Shaping a minibinder against a ketosteroid isomerase-like protein

A lysine, charged at its tip but greasy along its stem, sits beside hydrophobic residues in the binding site on this ketosteroid isomerase-like protein from Sphingomonadales. The binder was a helical chain of 80 residues that met the site mainly through its first and third helices. All structures and binding changes described here were computed, not observed.

Target sequence: MSSLHQPHSTDEVLLREFVRCFVEDDPTSLLAMLSPDCEWTVMPTGERFDGLSEIAGLMDKVQQARTHSSEARLEIRDAFVGDGHLCIEFLHRGVIAAGFGGGASDVASGTIFEIDFCATALLRDGKIVRVREYFDHMQLTTPPGQRPRFFS

Starting binder: SRRRRKFPQFDIMMKFIQLLGLAASGEDKDEARRLAEELLEEMRDMLENAEEYGLTEDQIELIERMIAIVERIIEELDRS

The two are predicted to dock like this:
């Protein structure tokens, strides 16, 4: 069935808030969107965080990681709703100082790391009941000019 | 029964990103060194006990690459 897109549908309002929470690094508001029994899974590692307490711990770790790397850019590539899901595709980009990871890691001065993410959130009764994050963890240690081509 | 250790891959990745940010900013070299040494110790322990952590070949490769970068960061800190 073709979707009748109405601006500011309930799901679109939730999508905009979900995106805002990532872009503005707002874990308090993000936790407020979650059902008390929400499951958050980091798909490449298989790590699962069940319920608000464990997910808050996850968000604390992410926030600590961003303290000095938030000059890194979190760029939204796309965001959409469909079939009771929110989806965000985003890029986490950061700058590696000259000389660190130098000759061995092959990052040049001012070169960035780039990690492509996709996060999906399943909605139920106006709350998020499940989040899945997808990414290639090898991108963390592979400069953009040296990244393998995925799926080809 | 064999002892298993939970592999905290996401936590290690977050510490690694934190270290990269500290190193790139240059704001606190003492904290950067402290975090680098902590991370290096944790990652070396994981490689030494890979079976107990249940590491896959991909996870071992990731950890080895991260160690190499962390060692380079320590070398740069030692030169300054």
């Amino acid at each position: 069935m073709s979707s009748l897109h109405q601006p500011h549908s309930t799901d679109e309002v939730l999508l905009r808030e979900f995106v805002r929470c990532f872009v503005e690094d707002d874990p308090t508001s993000l936790l407020a969107m979650l059902s008390p029994d929400c499951e958050w899974t980091v798909m490449p590692t298989g790590e699962r965080f069940d319920g608000l307490s464990e997910i808050a711990g996850l968000m604390d770790k992410v926030q600590q990681a961003r303290t000095h790397s938030s000059e890194a850019r979190l760029e939204i590539r796309d965001a959409f709703v469909g079939d009771g899901h929110l989806c965000i595709e985003f890029l986490h980009r950061g700058v590696i100082a000259a000389g660190f990871g130098g000759g061995a890691s092959d990052v040049a001065s001012g070169t960035i790391f780039e990690i492509d993410f996709c996060a999906t959130a399943l909605l139920r009764d106006g709350k998020i009941v499940r989040v899945r994050e997808y990414f290639d963890h090898m991108q963390l240690t592979t400069p953009p000019g040296q990244r393998p081509r995925f799926f080809s | 029964s064999r002892r298993r250790r939970k592999f905290p891959q996401f936590d290690i990745m977050m510490k690694f990103i934190q270290l990269l940010g500290l190193a790139a900013s240059g704001e606190d070299k003492d904290e950067a060194r402290r975090l680098a040494e902590e991370l290096l110790e944790e990652m070396r322990d994981m490689l030494e006990n890979a079976e107990e952590y249940g590491l896959t070949e991909d996870q071992i490769e990731l950890i080895e690459r991260m160690i190499a970068i962390v060692e380079r960061i320590i070398e740069e800190l030692d030169r300054s």

Each mutant carried two replacements in the binder and was compared with the best design so far, initially the starting binder.

The first mutant was F10Y/R65Q. Binder F10 lay against target V42, L58 and V62, with a backbone hydrogen bond to E47, while R65 touched target M138 and hydrogen-bonded to T141 and T142. Predicted affinity was lower, and no reliable binding pose emerged. A hydroxyl may have suited the hydrophobic patch poorly, though the glutamine could also have been responsible.

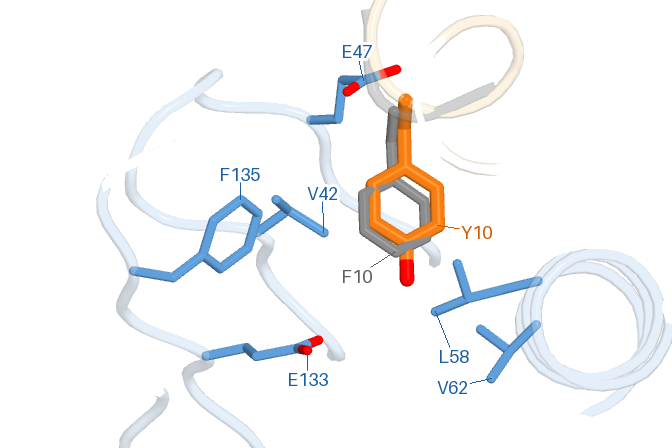
F10Y near target V42, E47, L58 and V62, with the old side chain gray, the new one orange and target residues blue. In every panel, a dashed line is a polar contact in that particular model; only those that persist from model to model count as bonds in the text.

In A23R/R72H, the alanine had rested on target F100, and the arginine had only grazed F100, G101 and A104. The pair was computed to be unfavorable, with the binder's placement uncertain. Arginine perhaps crowded the ring that alanine had fitted against.

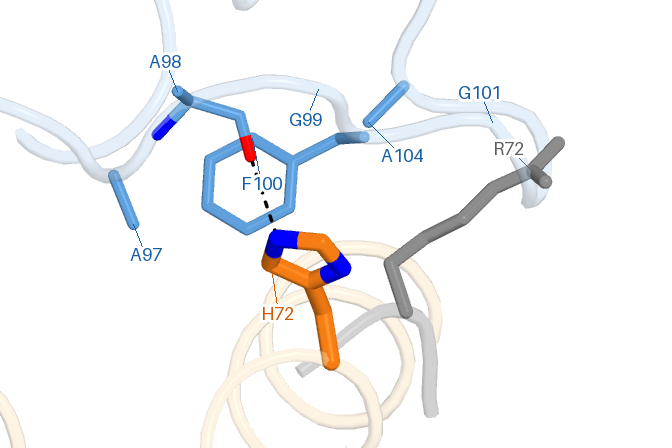
R72H beside the target stretch from A97 to G101 and A104.

E27R/R72Y changed that same peripheral arginine and a loop glutamate hydrogen-bonded to target H68. The modelled interface deteriorated. Without a trustworthy pose, loss of that bond was only a possible explanation.

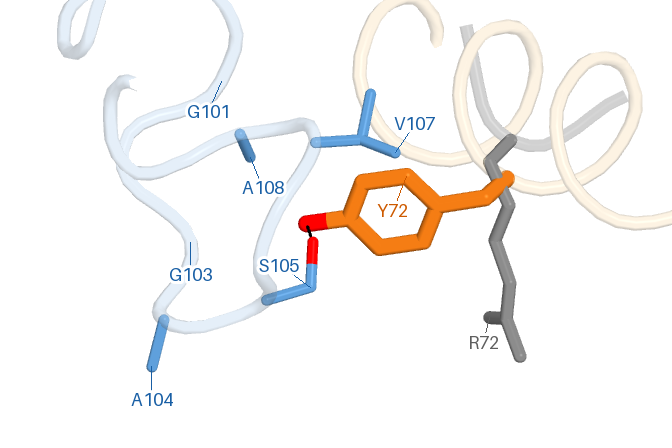
R72Y near target G101, A104, S105 and V107.

F10V/R65N returned to the phenylalanine on target V42, L58 and V62 and the arginine on M138, T141 and T142. Predicted affinity was higher, and this became the best design so far. V10 kept target V42 and the backbone bond to E47, exchanging L58 and V62 for F49, while N65 still hydrogen-bonded to T141. Compact side chains may have let the helices settle differently, but neither replacement was tested alone.

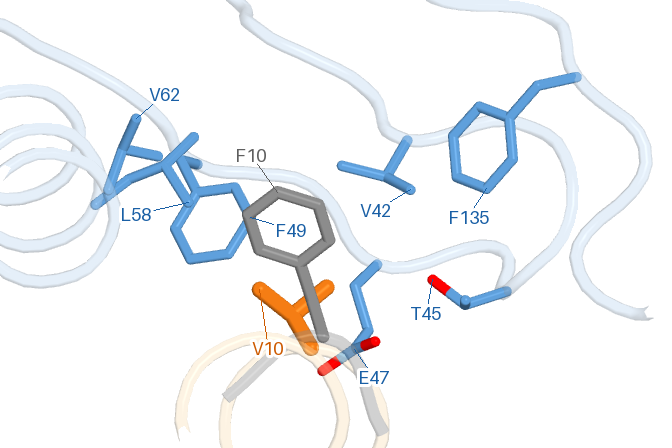
F10V among target V42, E47, F49, L58 and V62.

L22S/L62Y replaced leucines touching target H68 and M138, respectively. It was predicted to be neutral and was not kept. S22 still met H68, and Y62 spread across target H137, M138 and T141. Binder M66 also reached T141, but E61 left M138 and N65 lost its hydrogen bond, so gains and losses plausibly cancelled.

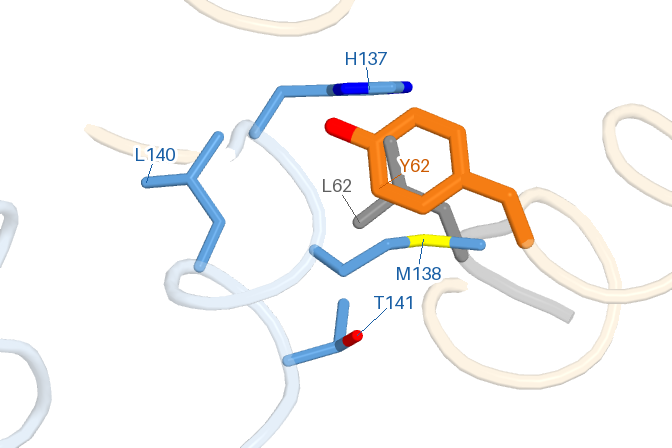
L62Y beside target H137, M138, L140 and T141.

In I17Q/L62I, the isoleucine had nestled against target A65 and L140, and the leucine against M138. This mutant was expected to reduce affinity sharply and had no dependable pose. A polar amide on a hydrophobic surface was the likelier culprit.

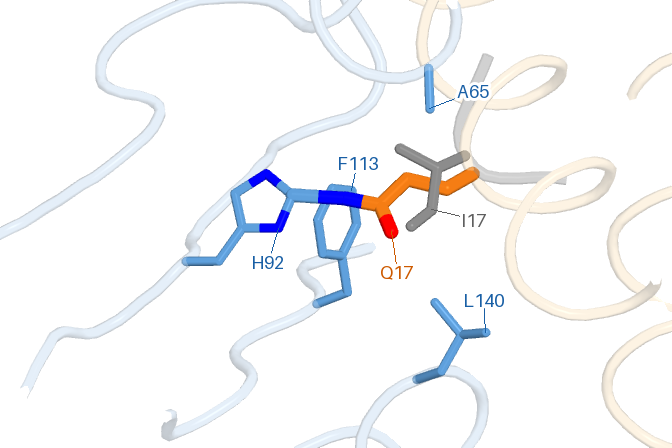
I17Q near target A65, H92, F113 and L140.

I17N/R72H altered the same isoleucine and an arginine that by now made no lasting target contact. The modelled interface deteriorated severely, and the binder could not be placed with confidence. Both amides at position 17 had fared badly, suggesting a need for nonpolar character, although R72H had also appeared in an earlier unfavorable mutant.

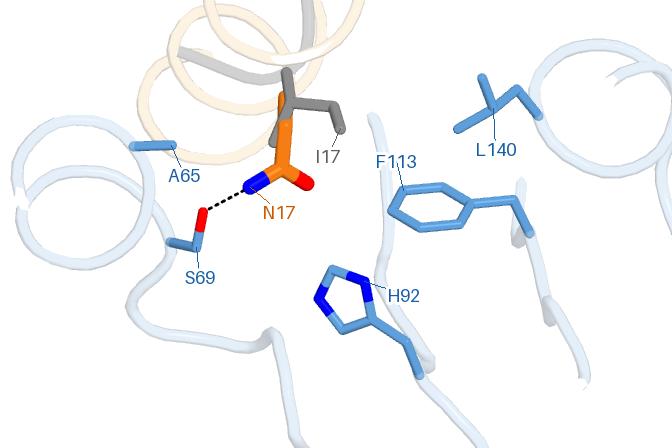
I17N near target A65, S69, F113 and L140.

K15D/A68P changed two binder residues that had no persistent contact with the target. Predicted affinity was much higher, making this the best design so far, with V10 and N65 retained. D15 formed a salt bridge with target K61, the lysine of the site, as binder D11 lost its own. Binder K6 paired with target E54 and F7 met E47, although R5 approached the like-charged K61 and Q9 lost its hydrogen bond to H137. Turning charge repulsion into attraction probably helped. P68 made no lasting contact, but proline can bend a helix, so its contribution remained open.

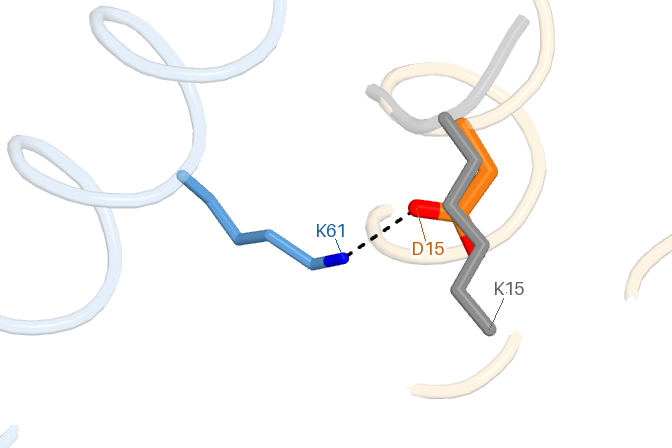
K15D beside target K61.

L20F/A24R enlarged a leucine lying against target I96 and F113 and an alanine touching A97. It was predicted to be strongly deleterious, leaving no credible pose. The rigid ring may have fitted poorly, or the new charge may have been unwelcome.

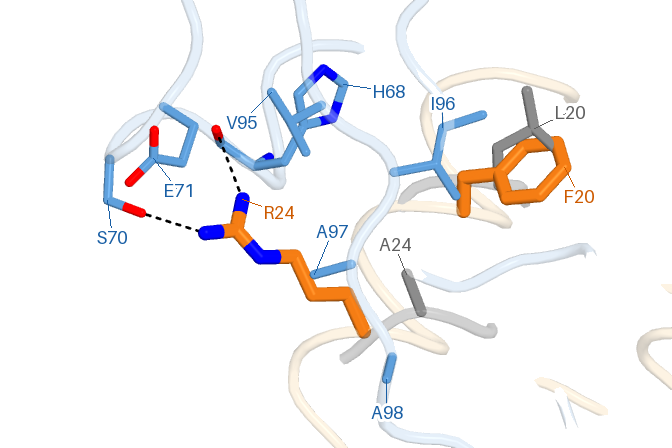
A24R and L20F near target H68, E71, V95, I96 and A97.

In I17V/Q59S, the isoleucine had contacted target A65, F113 and L140, and the glutamine had hydrogen-bonded to the backbone of P44. Predicted affinity was essentially unchanged, and the mutant was set aside. V17 kept A65 and F113 but not L140, S59 bonded to target H137, and binder M13 left F135. Unlike the amides, valine preserved the hydrophobic character of position 17, which probably explained the tolerance.

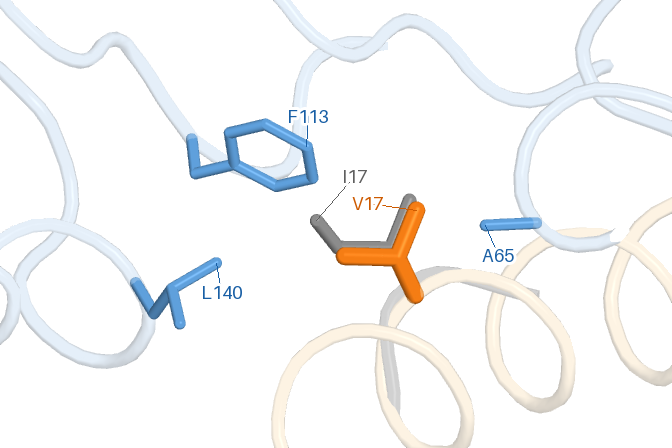
I17V with target A65, F113 and L140.

M14E/L20Q replaced the methionine spanning target K61, V62 and A65 and the leucine on I96 and F113. The pair was computed to be highly unfavorable, and no convincing pose was found. Both replacements put polar groups where hydrocarbon had been covered, presumably at a cost in lost hydration.

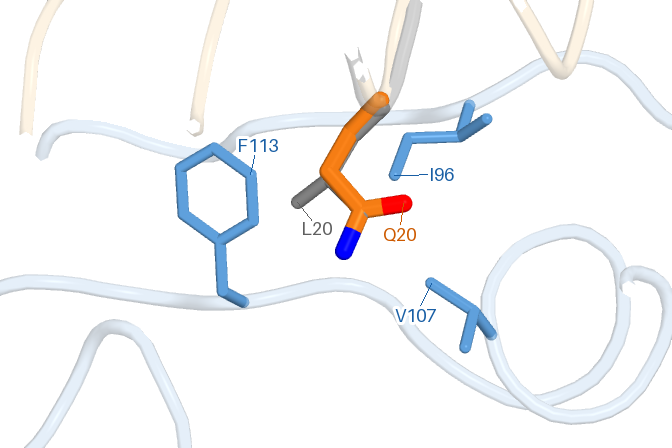
L20Q, laid onto the earlier design's pose, near target I96, V107 and F113.

In Q9E/M13Y, the glutamine had touched target T45 and made a backbone hydrogen bond with E47, while the methionine lay on F135 and L140. Predicted affinity fell steeply. E9 kept T45 and bonded to H137 but left E47, and Y13 retained only L140. Binder F7 and V10 also lost target E54 and F49, respectively. An acid near E47, or a stiff ring replacing flexible methionine, may have displaced this end of the helix.

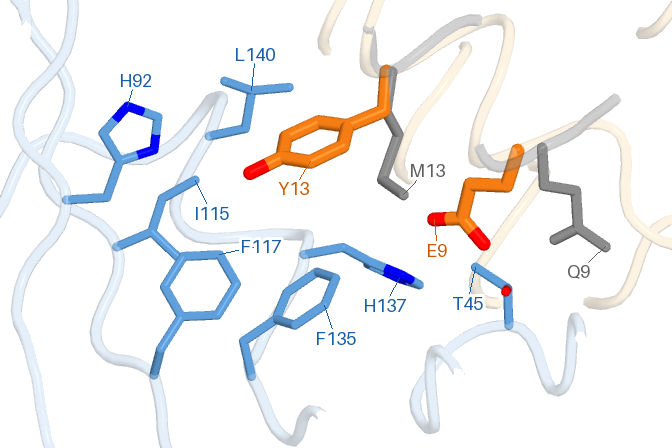
M13Y and Q9E near target T45, F135, H137 and L140.

S25Q/L62N changed a serine that just brushed target H68 and a leucine on H137 and M138. The result was predicted to be neutral, so neither was adopted. Q25 hydrogen-bonded to the backbone of H68, whereas N62 kept only H137 and binder I17 lost target F113. The added bond may have offset the thinner packing.

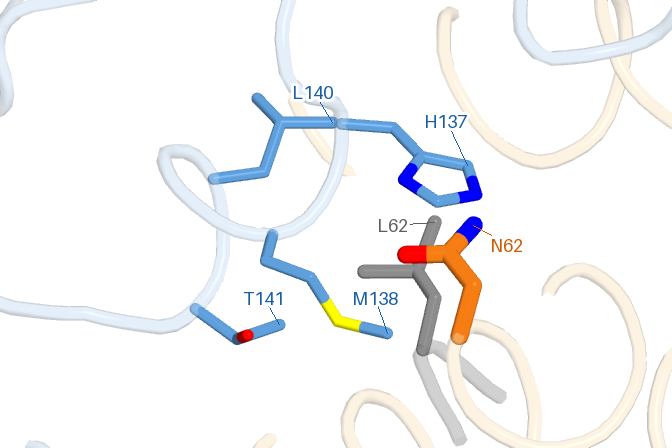
L62N near target H137, M138, L140 and T141.

E27Q/M66N involved residues with only glancing contacts, to target H68 and T141, respectively. It was expected to reduce affinity greatly, and its pose was unreliable. Such faint contacts did not explain the result, though asparagine might have weakened the binder's own helix.

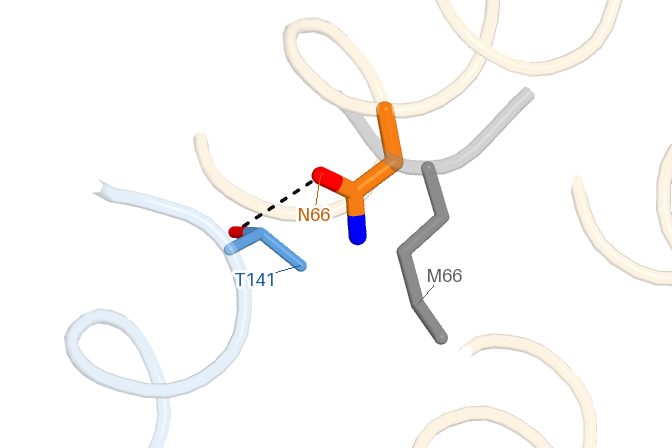
M66N near target T141.

In F7I/A24Y, the loop phenylalanine had rested on target E47, F49 and E54, and the alanine on A97. The modelled interface deteriorated markedly. Y24 reached target I96, F100 and I112, and binder L20 also met I112. However, I7 made no lasting contact, binder K6 lost its salt bridge to E54, and Q9 lost packing against E47. Release of the binder's N-terminal loop probably outweighed the gains.

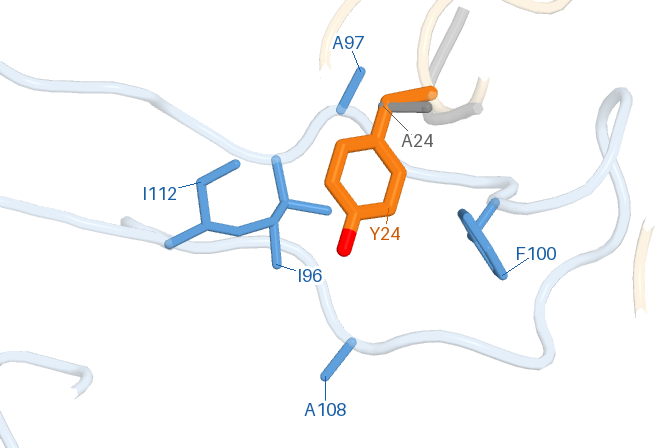
A24Y among target I96, A97, F100 and I112.

Q18E/Q59I replaced one glutamine lying on target Q64 and A65 and another bonded to the P44 backbone. Predicted affinity hardly moved, and the best design so far stood. E18 kept its neighbors and added a hydrogen bond to Q64, while I59 leaned on target H137. One polar bond seemed to have been traded for another.

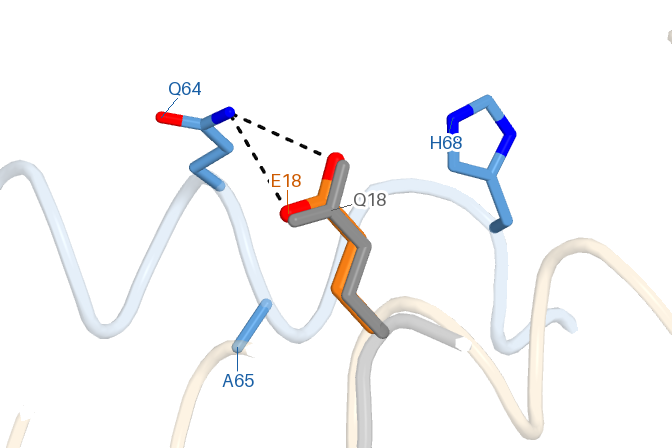
Q18E beside target Q64, A65 and H68.

P8T/Q18E combined the same replacement, beside target Q64 and A65, with one at a proline that skimmed E47. It was computed to be unfavorable. E18 again bonded to Q64 and T8 bonded to E47, but binder K6 and F7 lost their contacts with E54 and E47, respectively. Because Q18E had been tolerated before, suspicion fell on removing the proline, which may have held the neighboring loop in place.

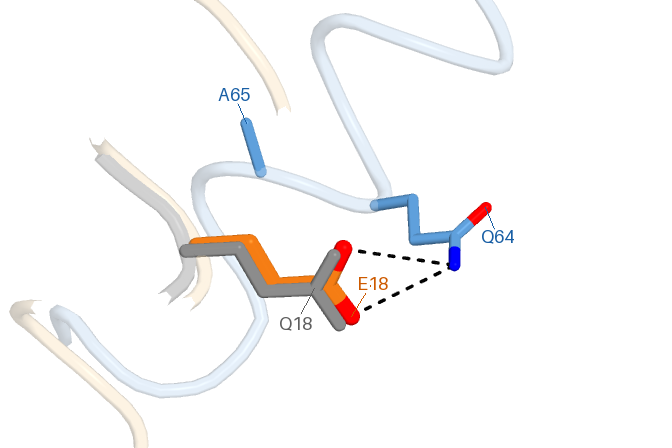
Q18E with target Q64 and A65.

In V10F/D58S, the valine had touched target V42, E47 and F49, and the aspartate had only fleeting contact with H137 and M138. The pair was predicted to be neutral and was not retained. F10 kept the backbone bond to E47 and contacted target V42, F49, L58, K61 and V62, while S58 hydrogen-bonded to H137. Position 10 apparently accepted either hydrophobic residue, which cautioned against crediting valine alone for the earlier gain.

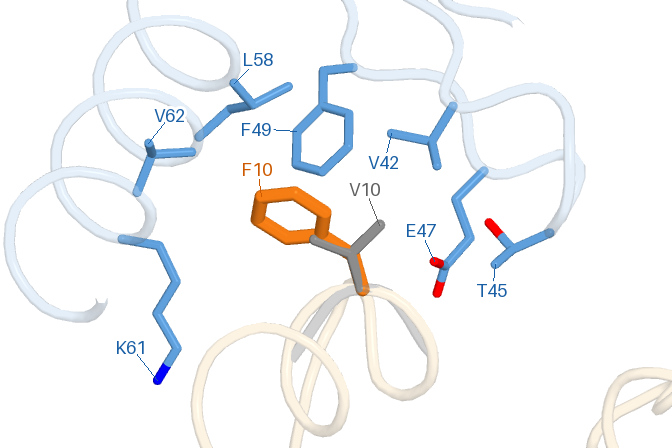
V10F among target V42, E47, F49, L58, K61 and V62.

D11W/A24W put tryptophans in place of an aspartate against target K61 and the alanine on A97. Predicted affinity stayed about the same, and neither was carried forward. W11 touched target F49 and K61, and W24 touched E71, V95 and A97. The added contacts brought no evident benefit, but they suggested that bulk at position 24 was not in itself the trouble in earlier mutants.

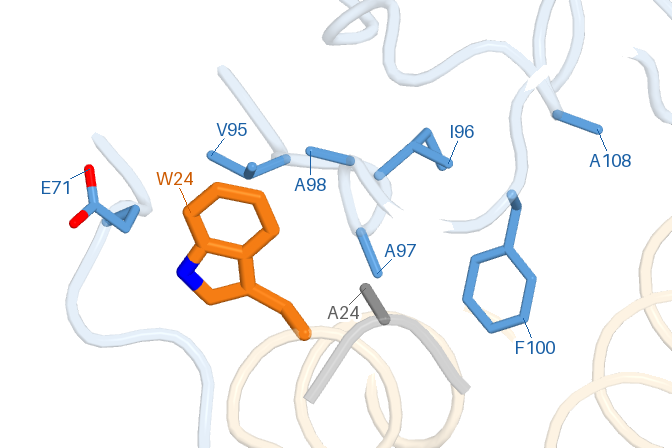
A24W near target E71, V95, I96 and A97.

The best design overall was therefore F10V/K15D/R65N/A68P, with a confidently modelled interface and a predicted affinity far above that of the starting binder.

Final binder: SRRRRKFPQVDIMMDFIQLLGLAASGEDKDEARRLAEELLEEMRDMLENAEEYGLTEDQIELIENMIPIVERIIEELDRS

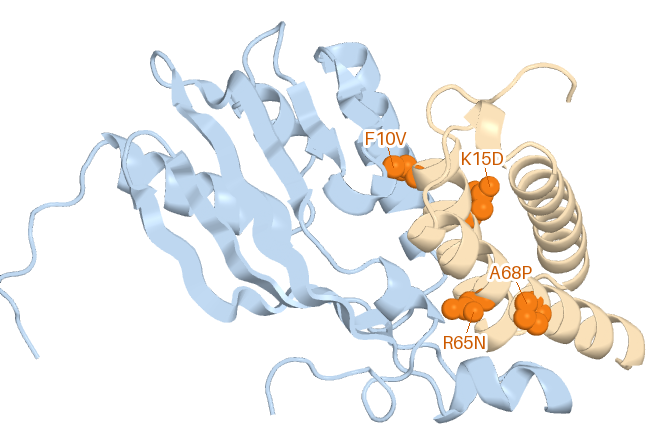
The final complex, with the target pale blue, the binder pale orange and side chains that differ from the start shown as orange spheres.

Although paired replacements left individual credit uncertain, the predictions favored a hydrophobic face on the binder's first helix. This meant valine or phenylalanine at 10 against target V42 and F49, methionine at 13 on F135 and L140, methionine at 14 on V62 and A65, isoleucine or valine at 17 on A65 and F113, and leucine at 20 on I96 and F113. Around that face they favored an acid at 15 for target K61, a small residue at 23 against F100, asparagine at 65 beside T141, and an intact binder K6, F7 and P8 segment near target E47, F49 and E54.

Binder positions 18, 22, 25, 59 and 62 appeared more forgiving. The changes to avoid, by these predictions, were polar groups in the hydrophobic face and anything that loosened the N-terminal loop, since extra contacts elsewhere did not reliably raise computed affinity.